A phenylalanine projects from a helix of the bacterial CysO-cysteine peptidase, with leucines and a proline beside it, charged side chains along one edge and an aromatic patch nearby. This surface is the site addressed here by an 89-residue minibinder.

The target sequence, which may be a single domain of the protein, is: MIRLSRAHYEAIVAHARQEVPRECCGLLAGQGERVERVYPIANRADQAADLFAERDLMPRAGADPALLPTERYFMDPEELFRALREIEAQALQHLANYHSHPATPARPSRTDIEFAAYWPHVYHLICSLADPDRPDLRAFRIVDGQATEVPIVVEDE

The starting binder is: MSSRSLLREKLREVYDKFRERVRRAGRKLTYDEKVEIAAELFREVNREYGDEFKDYSFFEFSPESQARVFIALTMYGYYADFGIRVLLD

Modelled complex:
């Protein structure tokens, strides 16, 4: 399972809402199973069209790269490095990646599963805003192309 | 050659060697196996150029942490050149 304070849960949801209709993304760091830091990272999927095309992960033939962030995420490499450096400096563990689905359920897509291969050691959290008044945050372990849902515990201060 | 240009060159050499060693394995490697390959390459760079590169943030990491960060930035994305450029800070 993965444990979030109420404040960290709300930070993830706020980031997801801020980015609509784009997917948001970022990292979670902490100790053991407890999140202590949220690292929002800019989604630059609009600069990754060739990557998605090479892996047959474009949402449709001829999809406009400028609109990819509404259906895909790709963490900005500079912000990713800065976050990983900060996690190391704080003596924390990189516990999870997170991203949002502005219009679809909190389930990993085929694309999510493909990119999880580069992060086999972390949990993957998905915040769905398919119902904007009822955010749905779920966590998964994704190993060898298989996603298994794991519990999230949101702790009040 | 500037220190920054030399570091870019060494990171590109690590990238190329890493990819070749993974390819030569002849099987799908685990993440931990990939980390160890990259960490070995960074131990070599640290040994030879550690004093030259000591002021770069990337060289504050242990070799294992360097490997994890390097893999995340260059193998996560199509844009190895972006990842390498970021590590020059």
């Amino acid at each position: 399972m993965i444990r979030l304070s109420r404040a960290h849960y709300e930070a993830i949801v706020a980031h997801a809402r801020q980015e609509v209709p784009r997917e948001c993304c970022g990292l979670l760091a902490g100790q053991g199973e407890r999140v202590e830091r949220v690292y929002p990272i800019a989604n630059r999927a609009d600069q990754a069209a060739d990557l998605f095309a090479e892996r047959d992960l474009m949402p449709r033939a001829g999809a406009d790269p400028a609109l990819l962030p509404t259906e895909r995420y790709f963490m900005d490499p500079e912000e990713l490095f800065r976050a990983l450096r900060e996690i190391e400096a704080q003596a924390l563990q990189h516990l999870a990646n997170y991203h949002s689905h502005p219009a679809t359920p909190a389930r990993p897509s085929r694309t999510d599963i493909e990119f999880a291969a580069y992060w086999p050691h972390v949990y993957h959290l998905i915040c769905s805003l398919a119902d904007p008044d009822r955010p749905d945050l779920r966590a998964f372990r994704i190993v060898d192309g298989q996603a298994t849902e794991v519990p999230i515990v949101v702790e009040d201060e | 050659m500037s220190s920054r240009s030399l570091l870019r060159e060494k990171l590109r050499e690590v990238y190329d060697k890493f990819r070749e060693r993974v390819r030569r394995a002849g099987r799908k490697l685990t993440y931990d196996e990939k980390v160890e390959i990259a960490a070995e390459l960074f131990r070599e760079v640290n040994r030879e150029y550690g004093d030259e590169f000591k002021d770069y943030s990337f060289f504050e990491f242990s070799p294992e942490s360097q490997a994890r960060v390097f893999i995340a930035l260059t193998m996560y994305g199509y844009y190895a050149d972006f990842g390498i450029r970021v590590l020059l800070d």

All structures and outcomes described here are computed from models of the interface, and none has been measured. The phenylalanine is target F81, and the aromatic patch includes target F74, F115, Y118 and W119. Each mutant is made from, and compared with, the best design so far, called the baseline.

The first mutant carries L73K, in the binder's third helix, where the leucine rests against target P77, L80 and F81. The substitution is predicted to reduce affinity sharply. The model no longer places the binder with confidence, probably because a charged amine is costly to bury among nonpolar side chains.

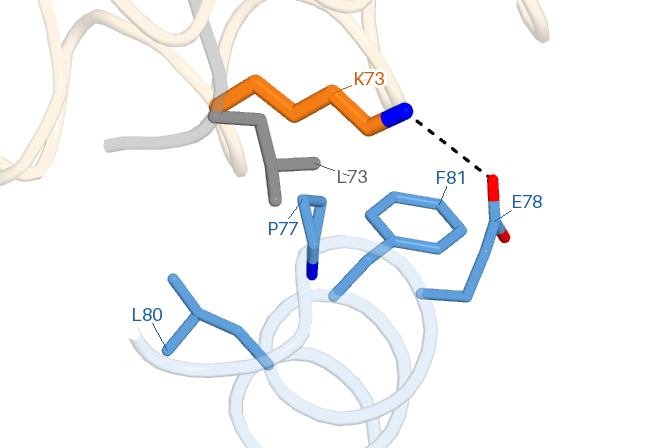
L73K beside target P77, E78, L80 and F81, with the old side chain in gray, the new one in orange and the target's residues in blue. In every panel, a dashed line is a polar contact in that particular model; some don't hold up in repeat predictions, and the text doesn't count them.

F61K alters a binder loop whose phenylalanine lies against target R85 and E88. Predicted affinity following the substitution turns out lower. No reliable pose emerges, but the result suggests that a possible charge pairing with E88 cannot replace a broad ring lying along the carbon portions of these side chains.

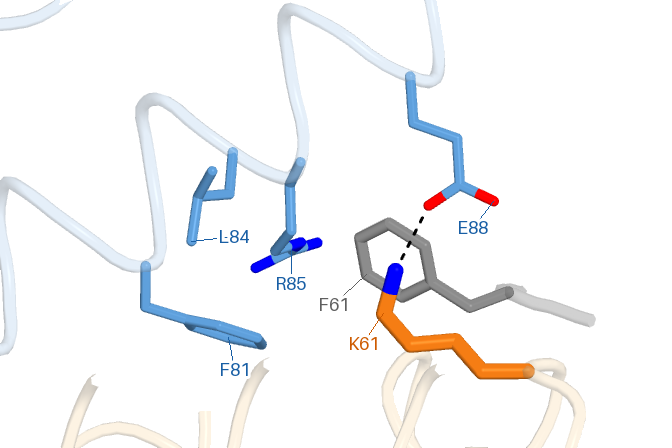
F61K with target F81, L84, R85 and E88.

Y31N and M75F are made together. Binder Y31, in the second helix, contacts target P120 and H121, while binder M75, in a loop, only grazes target R55 and Y118. The pair is a predicted loss for binding, and the binder's placement becomes uncertain. Removing a ring from the proline or crowding the loop could each be responsible, and the two cannot be separated.

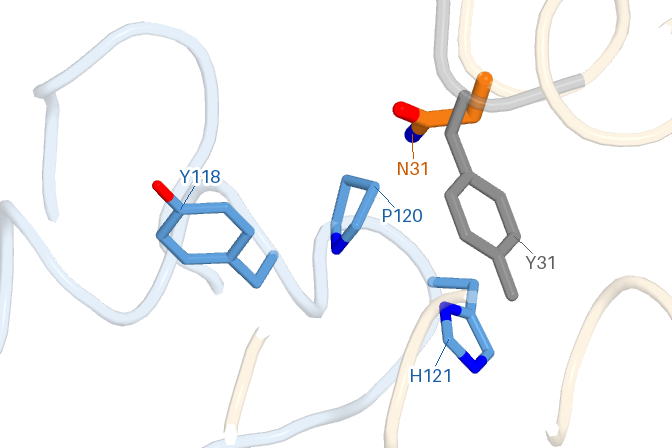
Y31N near target Y118, P120 and H121, with the mutant laid onto the earlier design's pose.

D89Y replaces the binder's last residue, an aspartate close to the like charge of target E78. This mutant is expected to preserve affinity. The tyrosine rests on E78 and hydrogen-bonds to it, but binder Y76 loses its hydrogen bond to the backbone of target M75. The changes may cancel, or repulsion at a chain end may simply cost little.

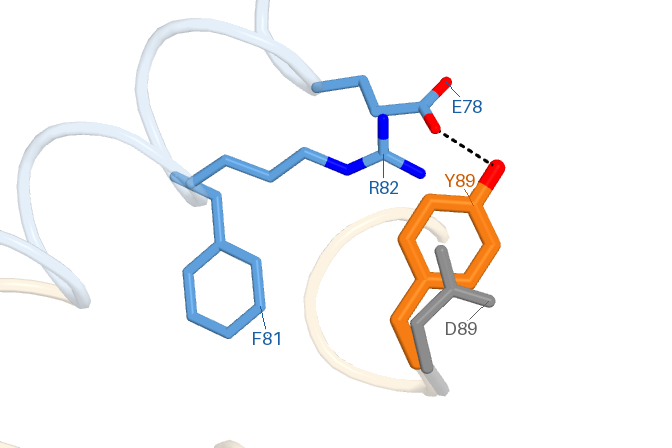
D89Y with target E78, F81 and R82.

F61A shortens the binder phenylalanine that covers target R85 and E88 to a methyl group. Computed affinity turns out far lower, and no dependable pose is found. Alanine fares worse than lysine did, perhaps because lysine's long carbon chain can supply some of the ring's surface.

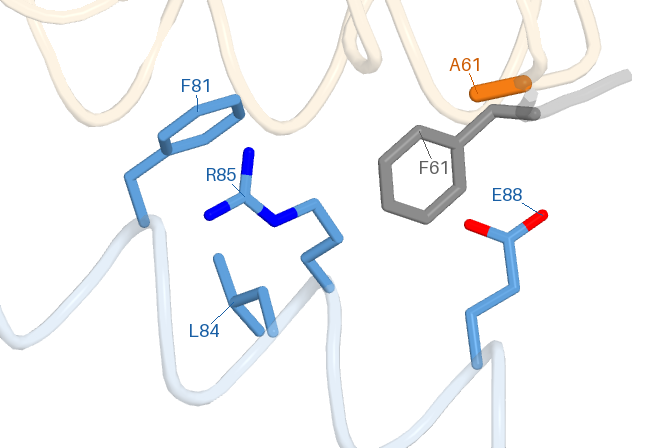
F61A with target F81, L84, R85 and E88.

Y76W enlarges a binder loop tyrosine that touches target F74, M75 and W119 and hydrogen-bonds to the M75 backbone. The substitution is binding-neutral in the prediction. Tryptophan gives up the hydrogen bond and settles against target L51, F74, F115 and Y118, apparently trading one set of aromatic contacts for another of similar worth. The starting design is still the baseline.

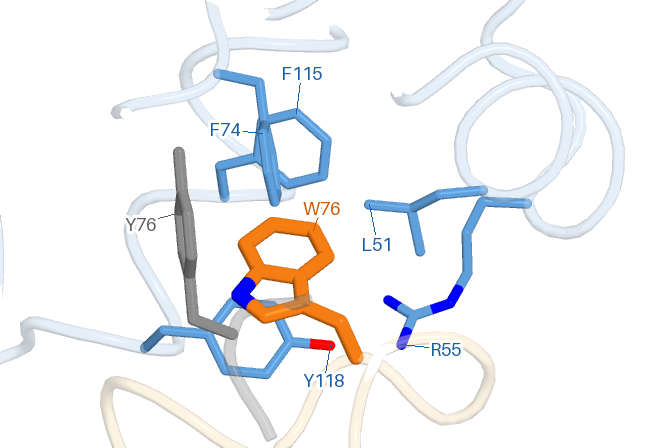
Y76W with target L51, R55, F74, F115 and Y118, with the old binder laid onto the new pose.

L73F puts a ring where the binder's leucine meets target P77, L80 and F81. It is predicted to enhance affinity, and the mutant becomes the baseline. The phenylalanine keeps the same partners, while binder F61 extends to target F81 and L84 and binder M75 reaches target F115, although binder Y78 leaves target L51. The larger nonpolar side chain probably fills this patch better and seats its neighbors more closely.

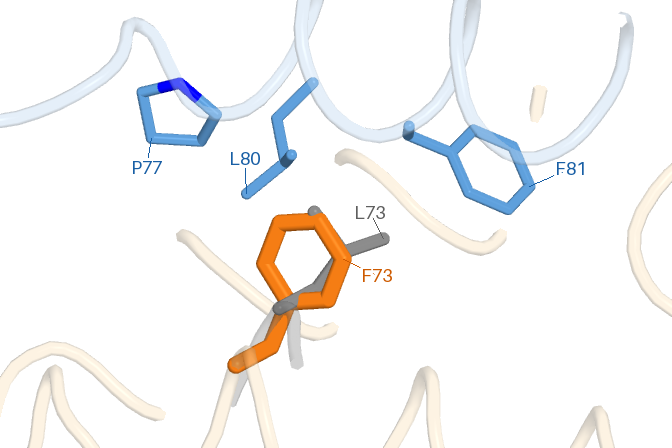
L73F with target P77, L80 and F81.

The next mutant combines A72L and M75G. Binder A72, in the third helix, touches target W119, and binder M75 now lies on target F115 and Y118, with a backbone hydrogen bond to target R55. Modelled affinity turns out higher, so both substitutions are carried forward. L72 stays on W119, the backbone of G75 bonds to Y118, and binder Y76 also gains contact with Y118. Leucine may cover the tryptophan more fully, and glycine may let the loop settle, but neither can be credited alone.

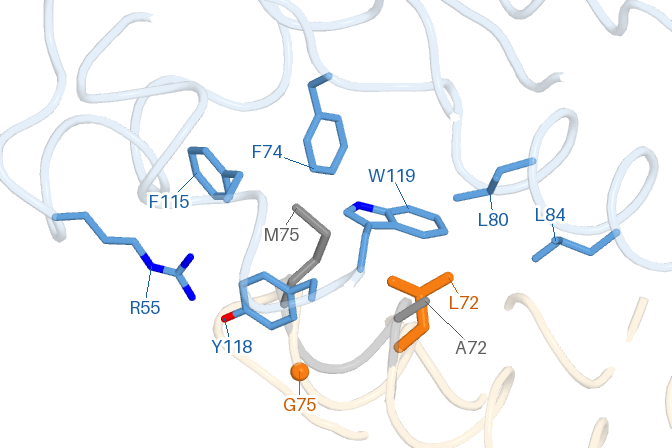
M75G and A72L with target R55, F74, L80, L84, F115, Y118 and W119.

F73L restores the original leucine in this new background, removing the binder ring that spans target P77, L80 and F81. The reversion is a loss for predicted binding, and F73 is retained. Of those partners, leucine keeps only F81, and new contacts from binder V69 to target L84 and from binder L72 to target L80 do not compensate. The preference for phenylalanine in both backgrounds supports the idea that nonpolar bulk matters here.

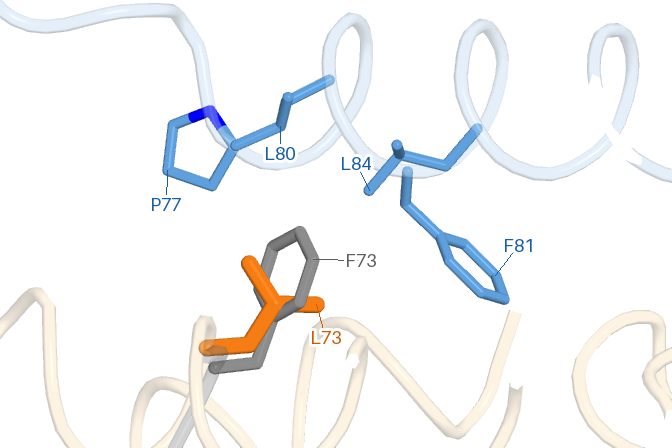
F73L with target P77, L80, F81 and L84.

V69T introduces a hydroxyl into the binder's third helix, where valine rests on target F81. Affinity is predicted to stay about the same, and the baseline keeps valine. Threonine maintains the contact, presumably because it has nearly the same branched shape.

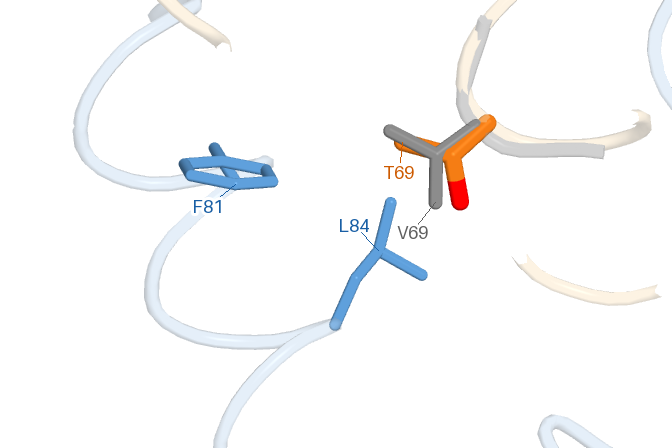
V69T with target F81 and L84.

V69A removes both branches of the same binder valine from beside target F81. Computed affinity turns out much lower. Alanine makes no lasting contact with the target, and binder S57 also loses F81, although binder F73 gains target L84. Taken with the threonine result, this suggests that filling the space against F81 matters more than being strictly nonpolar.

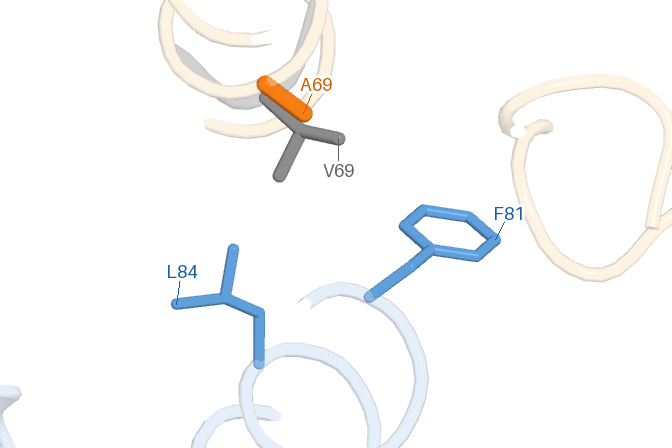
V69A with target F81 and L84.

F61V replaces the binder ring that now spans target F81, L84, R85 and E88. The substitution is a large predicted loss for binding, and leaves the pose unresolved. Valine is hydrophobic but short, so its resemblance in outcome to alanine implies that this position needs reach and breadth.

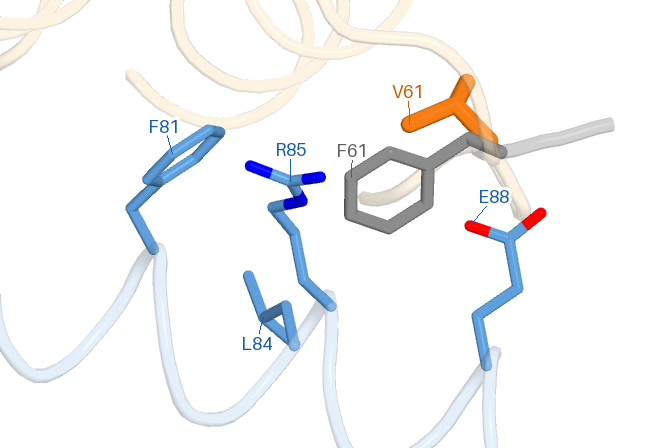
F61V with target F81, L84, R85 and E88.

S65E changes a serine in the binder's third helix that hydrogen-bonds to target E88. It is predicted to reduce affinity. The glutamate makes only marginal contact with E88, and binder S62 loses its backbone hydrogen bond to that residue, while binder I71 gains contact with target Y118. Repulsion between the carboxylates is the likely cause.

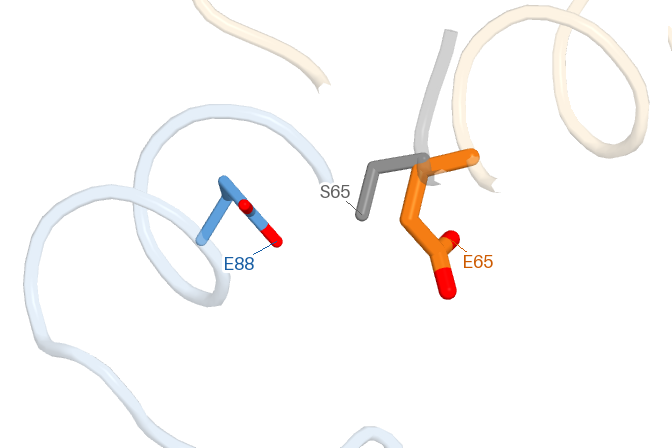
S65E with target E88.

E44K reverses a charge in the binder's second helix, at a position with no sustained contact with the target. Predicted affinity turns out higher, and this mutant becomes the baseline. The lysine also stays clear of the target, but binder Y78 gains target F115 and Y118, and binder Y79 gains target F74. Direct contacts do not explain the effect. It may arise from a shift within the binder or from longer-range attraction to an acidic target.

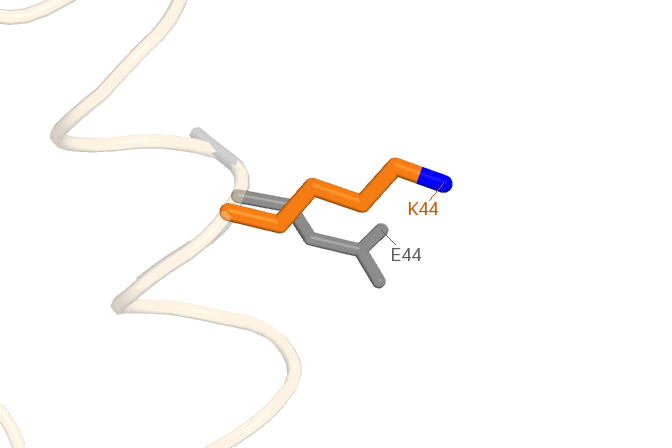
E44K, with no target residue close enough to be drawn.

S57G removes the side chain of a binder loop serine that touches target F81. The substitution is computed to be binding-neutral and is not kept. Glycine only brushes target F81 and R85. Binder F58 loses F81, binder Y78 loses target F115, and binder S65 no longer bonds to target E88. Meanwhile, the binder's G75 backbone bonds to target R55 and Y118, and binder Y76 meets target F74, so the losses may be offset.

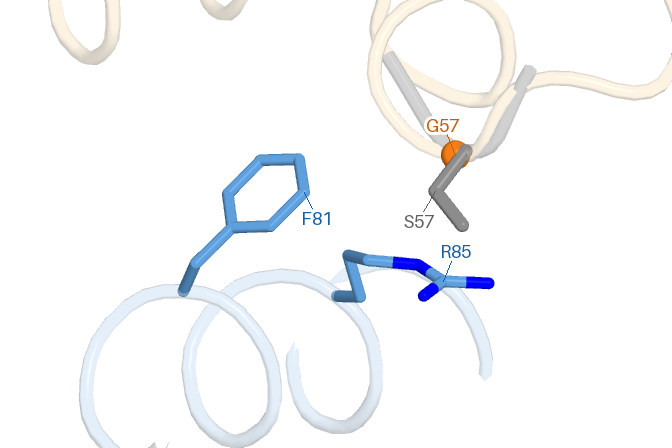
S57G with target F81 and R85.

The best design overall carries E44K, A72L, L73F and M75G. It has a confidently modelled interface and is predicted to bind far better than the starting design.

Its sequence is: MSSRSLLREKLREVYDKFRERVRRAGRKLTYDEKVEIAAELFRKVNREYGDEFKDYSFFEFSPESQARVFILFTGYGYYADFGIRVLLD

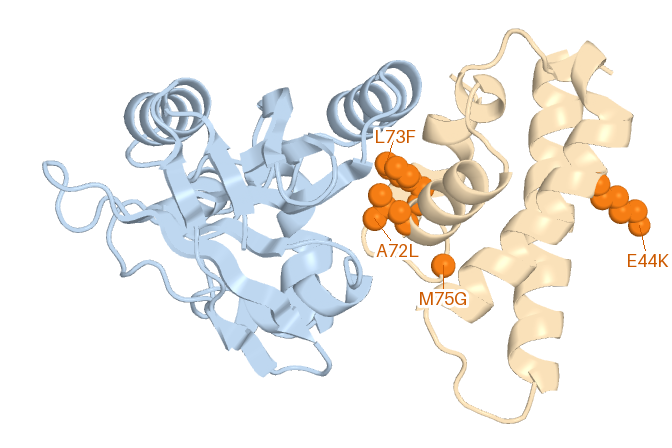
The final complex, with the target in pale blue, the binder in pale orange and the side chains that differ from the start as orange spheres.

The predictions favor a binder that encloses target F81 and its nonpolar neighbors. Binder positions 61, 69 and 73 carry this part of the interface, with phenylalanine preferred at 61 and 73 and a side chain the size of valine or threonine at 69. A small hydrogen-bonding residue at binder position 65 suits target E88. On the aromatic side, binder Y78 and Y79 cover the region around target F74, and binder Y31 meets target P120 and H121, although none of them is tested alone. Leucine at binder position 72 and glycine at 75 are favored as a pair, and lysine at 44 is favored indirectly. Binder positions 57, 76 and 89 tolerate the substitutions tried. The models argue against lysine at 61 or 73, short side chains at 61, alanine at 69, and an acidic residue at 65 facing target E88.